# Fitting an antibody to an IraD/Gp25-like protein

An arginine projects from a helix of the target, one turn from an oppositely charged glutamate, in a site that also spans neighbouring strands. The target is an IraD/Gp25-like domain-containing protein from Sandaracinus amylolyticus, and the binder is an antibody Fv. All structures here are computed, so every effect on binding is a prediction, not a measurement.

Target sequence: MMRRGLFDRLESGARQIGEAESIVAHLHALLNARGIVDLTDLVHTLPDGMRSVELTIKKAIESHEPRLAQVSVRHLPGDDALRLDFQVQARLAADPRRALRLRTWVRLPGRFRVD

Starting antibody: VH: DVQLQESGPSLVKPSQTLSLTCSVTGDSVGLWYWSWIRKFPGNRLEYMGFVGDDGNTYYNPSLKSRISITRDTSKNQYYLDLNSVTTEDTATYYCANDDLLYWGQGTLVTVSA VL: DIVLTQSPATLSVTPGNSVSLSCRASQSISDILHWYQQKSHESPRLLIKYASTLESGIPSRFSGSGSGTDFTLSINSVETEDFGMYFCQQDYNYNKTFGGGTKLEIK

Co-folded model of the target and the binder:
């Protein structure tokens, strides 16, 4: 579930909330697009290759979502061996003092969810 | 823009603890990850570790229990402590951000009796 | 540890000529290799990320290629400001490692 920051809770941020929702929708599409994120070969390297999975997701987001900059992806440990959860932090390219924090996850071998 | 600046003693005696501070401007040490790297005489670079936004750390296994990386978000600083130093710890120490894009200027620390 | 072996250790070149620097990894690291330049008395400067992506603000005479274990940094028409040390760095796992470096010097 997405943990919203101060940016998402302000009344003056109604347009900012809409932009965040637009970004989340785009991330959902791009993470599931053919040829953008391919974890097939990386899954066999886990847990040792988790950094490579994080960076694969980071690269995909930075390459295809220009409204975000300085993307950081961190694996969040969980109880389900078939589910990978990640926290994504990024700056808005138009206002780098503002950060967006969201969660993305995938159930292997499945599609990403972003919330 | 993000700027990082190392500070601390330039001379440390063997068996003591090397302690360095990285002061950060233009970003918050409470967000993302923050790294320490060192360069030995002879131009060998070694990644030492990081402290993350939740206080989690990663340390290079070669440094094992000698290293501690901590942060103080109220001062917007993070720290390196390296225990039980020897002359082999003589190096230029750098702080850097998560993706090693922004680096401090580096500070030479000499370990000598 | 993932060992990165850079060759040659030293390259002597006349400005205007082109050079290639090699970095070889002890295991496959996909494309997760970055190139840095370090001039005397300066901090390392990121040039190339993910083997081939030029960092913003880096001159287009720099390029990178490779995947798996073999990687190359190329400098087309070397300029006097390009002399210094070049390091590759793998980011495939949390225990990041650097190559031993290639010194680019004037011939």
């Amino acid at each position: 579930m997405m943990r919203r920051g101060l940016f998402d809770r302000l009344e003056s941020g109604a347009r900012q909330i809409g932009e965040a929702e637009s970004i989340v929708a785009h991330l959902h599409a791009l993470l599931n697009a053919r040829g953008i994120v391919d974890l097939t070969d990386l899954v066999h390297t886990l847990p040792d290759g988790m950094r490579s999975v994080e960076l694969t997701i980071k690269k995909a987001i930075e390459s295809h979502e220009p409204r975000l900059a300085q993307v950081s992806v961190r694996h969040l440990p969980g109880d389900d061996a078939l589910r990978l959860d990640f926290q994504v932090q990024a700056r808005l390219a138009a206002d780098p003092r503002r950060a967006l924090r969201l969660r993305t996850w995938v159930r292997l071998p499945g599609r990403f969810r972003v919330d | 823009d993000v700027q990082l600046q190392e500070s601390g003693p330039s001379l440390v005696k063997p068996s003591q603890t090397l302690s360095l501070t990285c002061s950060v401007t233009g970003d918050s040490v409470g967000l993302w990850y923050w790294s320490w790297i060192r360069k030995f005489p002879g131009n060998r670079l070694e990644y030492m570790g990081f402290v993350g936004d939740d206080g989690n750390t990663y340390y290079n296994p070669s440094l094992k229990s000698r290293i501690s990386i901590t942060r103080d978000t109220s001062k917007n600083q993070y720290y390196l402590d390296l225990n039980s130093v020897t002359t082999e710890d003589t190096a230029t120490y750098y702080c850097a951000n998560d993706d090693l894009l922004y680096w401090g200027q580096g500070t030479l620390v000499t370990v000598s009796a | 540890d993932i060992v990165l072996t850079q060759s040659p250790a030293t390259l002597s070149v006349t400005p205007g000529n082109s050079v290639s620097l090699s970095c070889r990894a002890s295991q496959s690291i996909s494309d997760i290799l970055h190139w840095y330049q370090q001039k005397s008395h300066e901090s390392p400067r990121l040039l190339i990320k993910y083997a081939s992506t030029l960092e913003s603000g880096i001159p287009s005479r720099f390029s990178g290629s490779g995947s798996g274990t073999d990687f190359t940094l190329s400098i087309n028409s070397v300029e006097t400001e390009d002399f210094g040390m070049y390091f590759c760095q793998q980011d495939y796992n949390y225990n990041k490692t650097f190559g031993g470096g290639t010194k680019l010097e004037i011939k």

The prefixes H: and L: mark the antibody's heavy and light chains, each numbered sequentially, and target residues have no prefix. Each trial modifies the working design, the best so far, and is compared with it.

## The helical face and the strand edge

Trial 1. H:D27 hydrogen-bonds to Q70 and forms a salt bridge with R91, while L:D91 pairs with R51 and rests against L55. What follows from H:D27W and L:D91E?

Result: The modelled interface improves, and both substitutions are kept. The tryptophan lies against Q70 and R91. The glutamate retains the aspartate's contacts and adds packing against R51, perhaps through its longer reach, but either substitution could supply the gain.

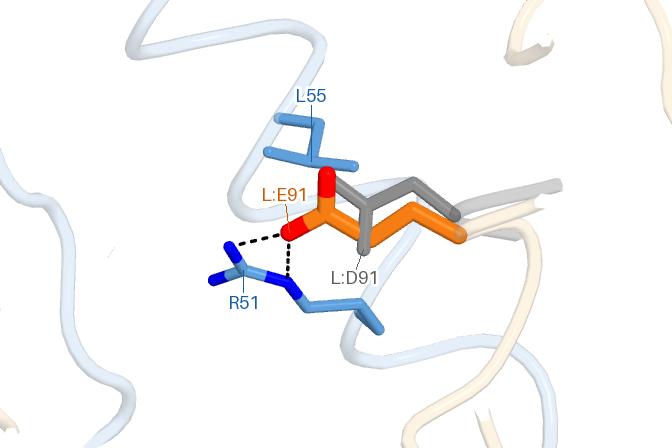
L:D91E beside R51 and L55, with the old side chain gray, the new one orange and target residues blue. Throughout, dashed lines are the polar contacts of just the one model drawn; the discussion ignores those that don't recur across predictions.

Trial 2. H:L31 grazes E11, Q89 and A99, H:Y33 leans on R74, and L:D31 pairs with K59. L:Y94 covers R51 and E54, hydrogen-bonding to the latter. How do H:L31I, H:Y33R, L:D31P and L:Y94E fare?

Result: They are expected to hurt badly, and no reliable pose emerges. Plausibly, replacing the rings sets like charges together, arginine near R74 and glutamate near E54.

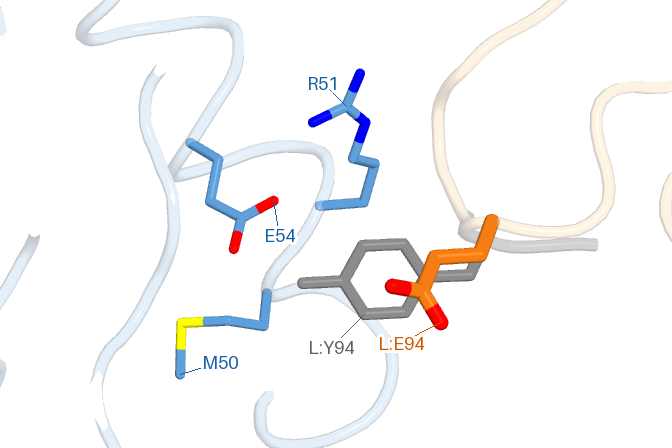
L:Y94E with M50, R51 and E54.

Trial 3. H:W27 contacts Q70 and R91, and L:E91 engages R51 and L55. What do H:W27S and L:E91V do?

Result: The modelled interface deteriorates sharply, leaving the antibody's placement uncertain. Valine cannot form the salt bridge to R51, a likely cost, though losing the tryptophan may contribute.

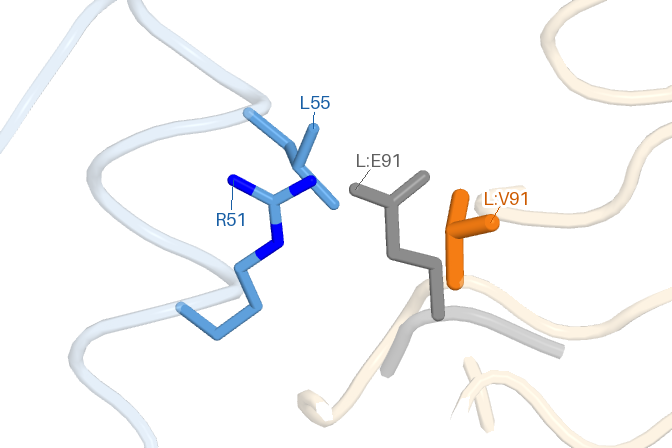
L:E91V with R51 and L55.

Trial 4. H:L31 brushes E11, Q89 and A99, whereas L:Y94 sits against R51 and E54. What happens with H:L31H and L:Y94E?

Result: This pair is expected to hurt greatly and yields no dependable pose. L:Y94E now appears in two large setbacks, which casts suspicion on it without isolating it.

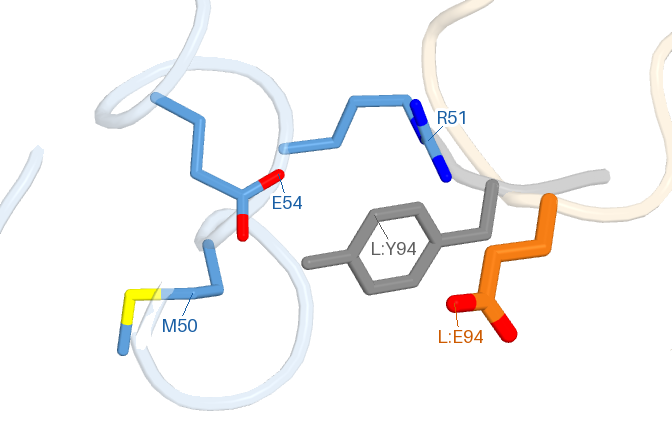
L:Y94E near M50, R51 and E54.

Trial 5. H:W27 rests on Q70 and R91, and L:I32 on S52 and L55. What is the effect of H:W27D with L:I32D?

Result: The modelled interface improves, making this the working design. H:D27 regains its salt bridge to R91. L:D32 keeps the isoleucine's packing partners, hydrogen-bonds to S52 and pairs with K59. Nearby, L:Y92 settles against G49 and S52, with a backbone hydrogen bond to S52. An acid seems to suit this serine and lysine neighbourhood. Only L:D91E and L:I32D now differ from the start, so together they account for the progress so far.

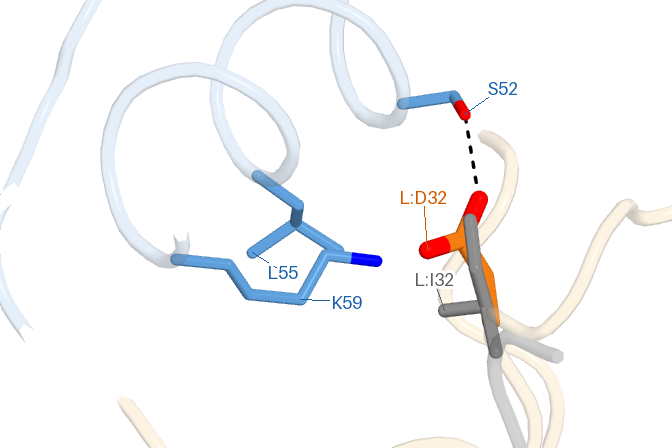
L:I32D with S52, L55 and K59.

Trial 6. H:Y33 touches R74, while L:D32, L:E91 and L:Y94 collectively contact R51, S52, E54, L55 and K59. What comes of H:Y33A, L:D32I, L:E91D and L:Y94S?

Result: The modelled interface deteriorates severely, with no trustworthy pose. The probable cause is some combination of undoing both retained substitutions and removing two aromatic rings.

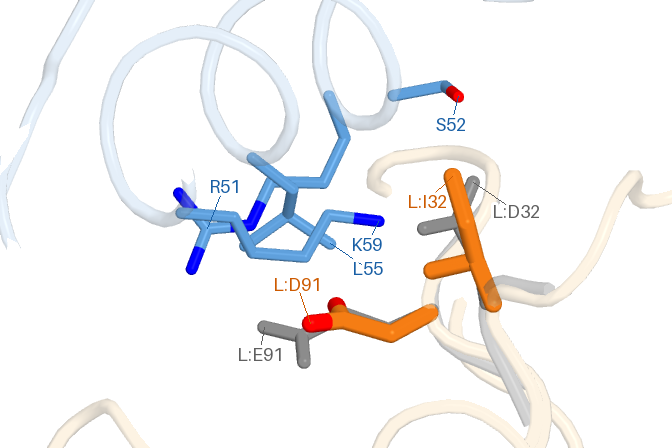
L:D32I and L:E91D laid onto the earlier design's pose, with R51, S52, L55 and K59.

## The strand face and the rim near D48

Trial 7. H:D54 has no lasting target contact in the working design, and L:N93 touches and hydrogen-bonds to D48. Where do H:D54G and L:N93T lead?

Result: The modelled interface is essentially unchanged, so the working design stays. Glycine makes no steady contact, and threonine only skims D48 and R51, suggesting that the hydrogen bond is dispensable.

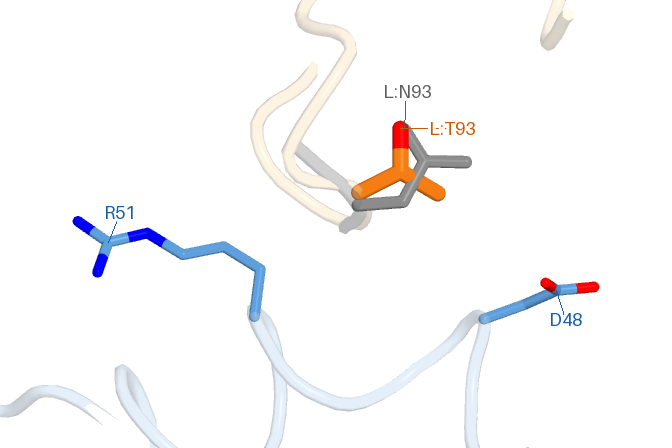
L:N93T with D48 and R51.

Trial 8. H:D53 hydrogen-bonds to Q87 and Q89 and pairs with R101. H:D98 hydrogen-bonds to S72 and pairs with R74. How do H:D53E and H:D98A compare?

Result: They are expected to hurt. The glutamate keeps Q87 and pairs with R74, giving up Q89 and R101, while the alanine makes no stable contact. One acid apparently cannot do the work of two among these arginines.

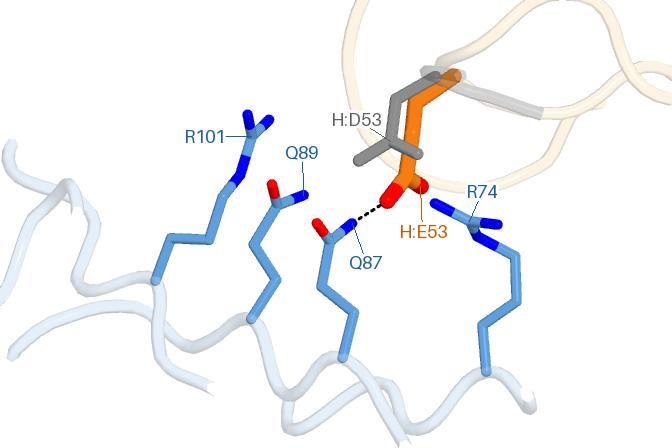
H:D53E with R74, Q87, Q89 and R101.

Trial 9. H:Y33 lies against R74, and L:D32 meets S52, L55 and K59. What about H:Y33Q with L:D32Q?

Result: The modelled interface deteriorates. H:Q33 scarcely reaches R74, L:Q32 retains only L55, and L:Y92 loses G49. Although H:D53 and H:D54 gain salt bridges to R74 and H:W32 hydrogen-bonds to the Q70 backbone, these seem not to repay the lost ring and charge.

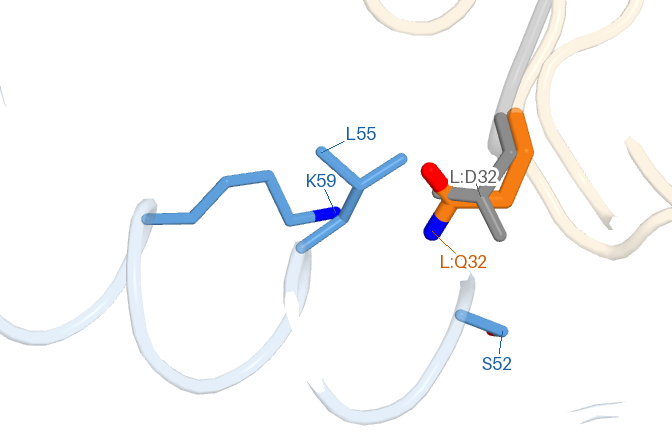
L:D32Q with S52, L55 and K59.

Trial 10. H:D27 pairs with R91, and H:L31 now rests on Q89. What do H:D27Q and H:L31Q bring?

Result: Little difference is predicted, and neither is kept. H:Q27 hydrogen-bonds to Q70, H:Q31 grazes Q89, and H:D54 gains a salt bridge to R101. The exchanges may roughly cancel.

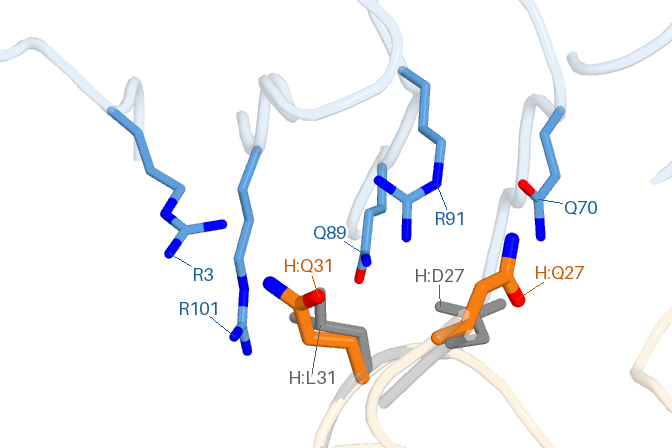
H:D27Q and H:L31Q with R3, Q70, Q89, R91 and R101.

Trial 11. H:D53 engages Q87, Q89 and R101, and L:N93 bonds to D48. How does the design respond to H:D53S and L:N93G?

Result: The pair is expected to hurt. Both smaller residues make only glancing contact. Since trial 7 tolerates losing the D48 bond, the missing aspartate is the likelier cause, though glycine could also loosen its loop.

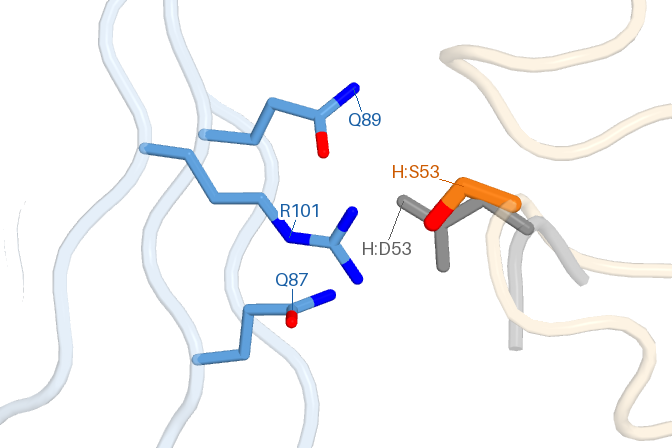
H:D53S with Q87, Q89 and R101.

Trial 12. H:G30 just reaches R101, while L:N93 contacts D48. What happens with H:G30K and L:N93L?

Result: The modelled interface deteriorates. Lysine finds no steady partner, and leucine skims D48 and R51. L:D32 loses its packing against S52, and L:Y92 loses both G49 and its backbone bond to S52. The cost may therefore lie in disturbing neighbouring contacts.

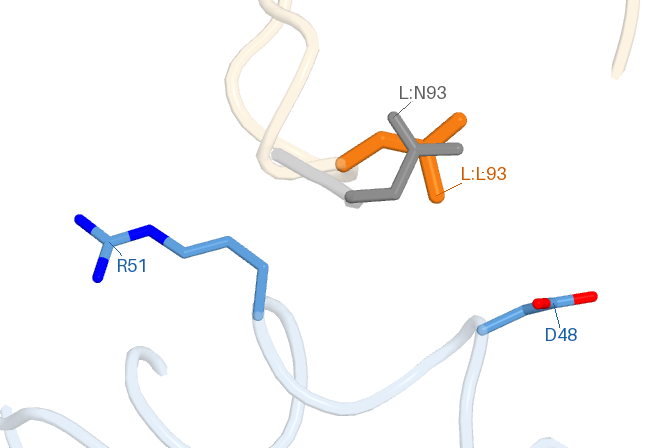
L:N93L with D48 and R51.

## Aromatic contacts and the surrounding loops

Trial 13. H:W32 spreads across Q70, S72, Q89, A90 and R91, and L:Y94 across R51 and E54. What follows from H:W32H and L:Y94S?

Result: These substitutions are expected to hurt severely. Histidine keeps only Q89, through packing and a backbone hydrogen bond, and serine hardly reaches R51. H:D54 gains a salt bridge to R101, but L:K96 comes near the like-charged R74. Lost aromatic surface is the likely problem, with each ring's share unknown.

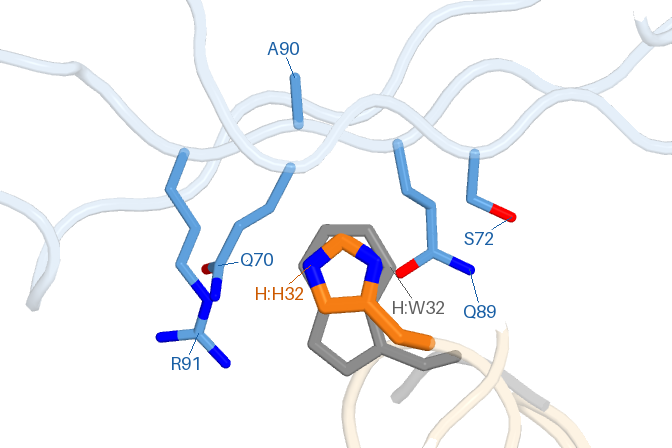
H:W32H with Q70, S72, Q89, A90 and R91.

Trial 14. H:V29 and H:L101 lack steady target contacts, H:G30 brushes R101, and L:N93 bonds to D48. How do H:V29I, H:G30A, H:L101D and L:N93T fare?

Result: The modelled interface improves, and all four enter the working design. None of the new heavy-chain residues steadily touches the target, and threonine only grazes D48 and R51. Hydrogen bonds from H:D53 to Q87 and H:D98 to S72 disappear, as does L:D32's packing against S52. The contacts do not explain this gain.

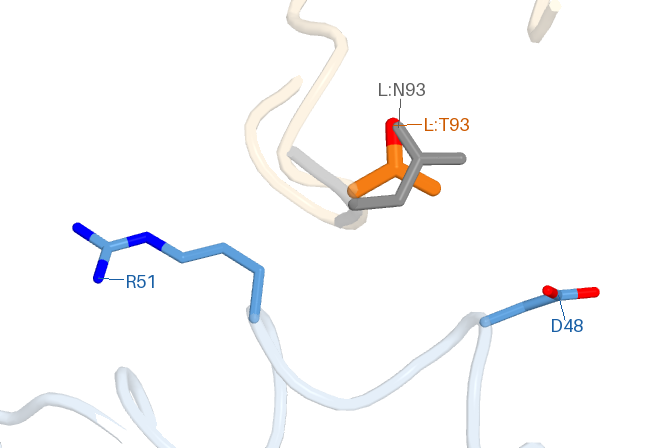
L:N93T beside D48 and R51.

Trial 15. L:S30 lightly touches S52, and L:D31 forms a salt bridge with K59. What do L:S30G and L:D31G do?

Result: The modelled interface stays about level, and the working design stands. Neither glycine holds a target contact. L:D32 may be partner enough for K59.

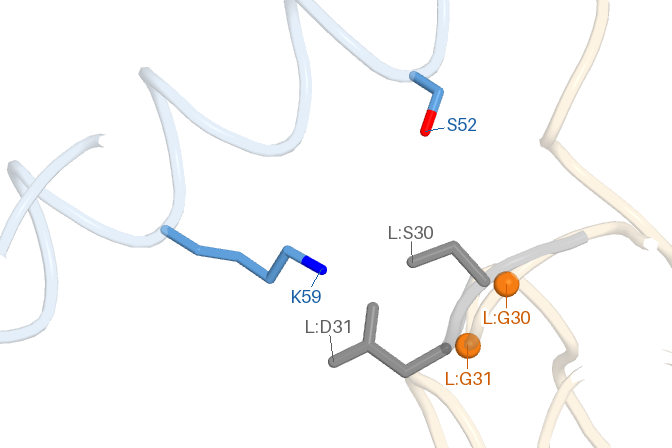
L:D31G and L:S30G with S52 and K59.

## The whole interface

The best design comes from trial 14 and carries H:V29I, H:G30A, H:L101D, L:I32D, L:D91E and L:N93T. Its modelled interface improves greatly on the start, although confidence in that interface is only moderate.

Final antibody: VH: DVQLQESGPSLVKPSQTLSLTCSVTGDSIALWYWSWIRKFPGNRLEYMGFVGDDGNTYYNPSLKSRISITRDTSKNQYYLDLNSVTTEDTATYYCANDDLDYWGQGTLVTVSA VL: DIVLTQSPATLSVTPGNSVSLSCRASQSISDDLHWYQQKSHESPRLLIKYASTLESGIPSRFSGSGSGTDFTLSINSVETEDFGMYFCQQEYTYNKTFGGGTKLEIK

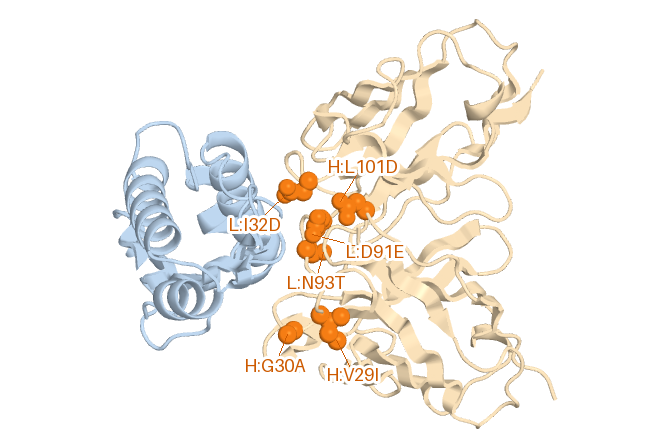
The final complex, with the target pale blue, the binder pale orange and side chains that differ from the start as orange spheres.

The predictions favor acids facing the target's basic residues. On the helical face, L:E91 meets R51, H:D99 meets K58, and L:D32 meets K59 while bonding to S52. On the strands, H:D53 pairs with R101 and H:D98 with R74. They also favor broad aromatic side chains: H:W32 over Q89, A90 and R91, H:Y33 on R74, and L:Y94 across R51 and E54. L:Y50 and L:Y92 add packing along the helical face, though neither is varied.

H:D27, H:D54 and L:D31 appear more forgiving, and L:N93 accepts threonine. Because the substitutions come in groups, advice on any single position is an inference. The predictions nevertheless argue against replacing the contacting rings with small or charged side chains, removing the charge from L:E91, L:D32, H:D53 or H:D98, and disturbing the contacts around S52.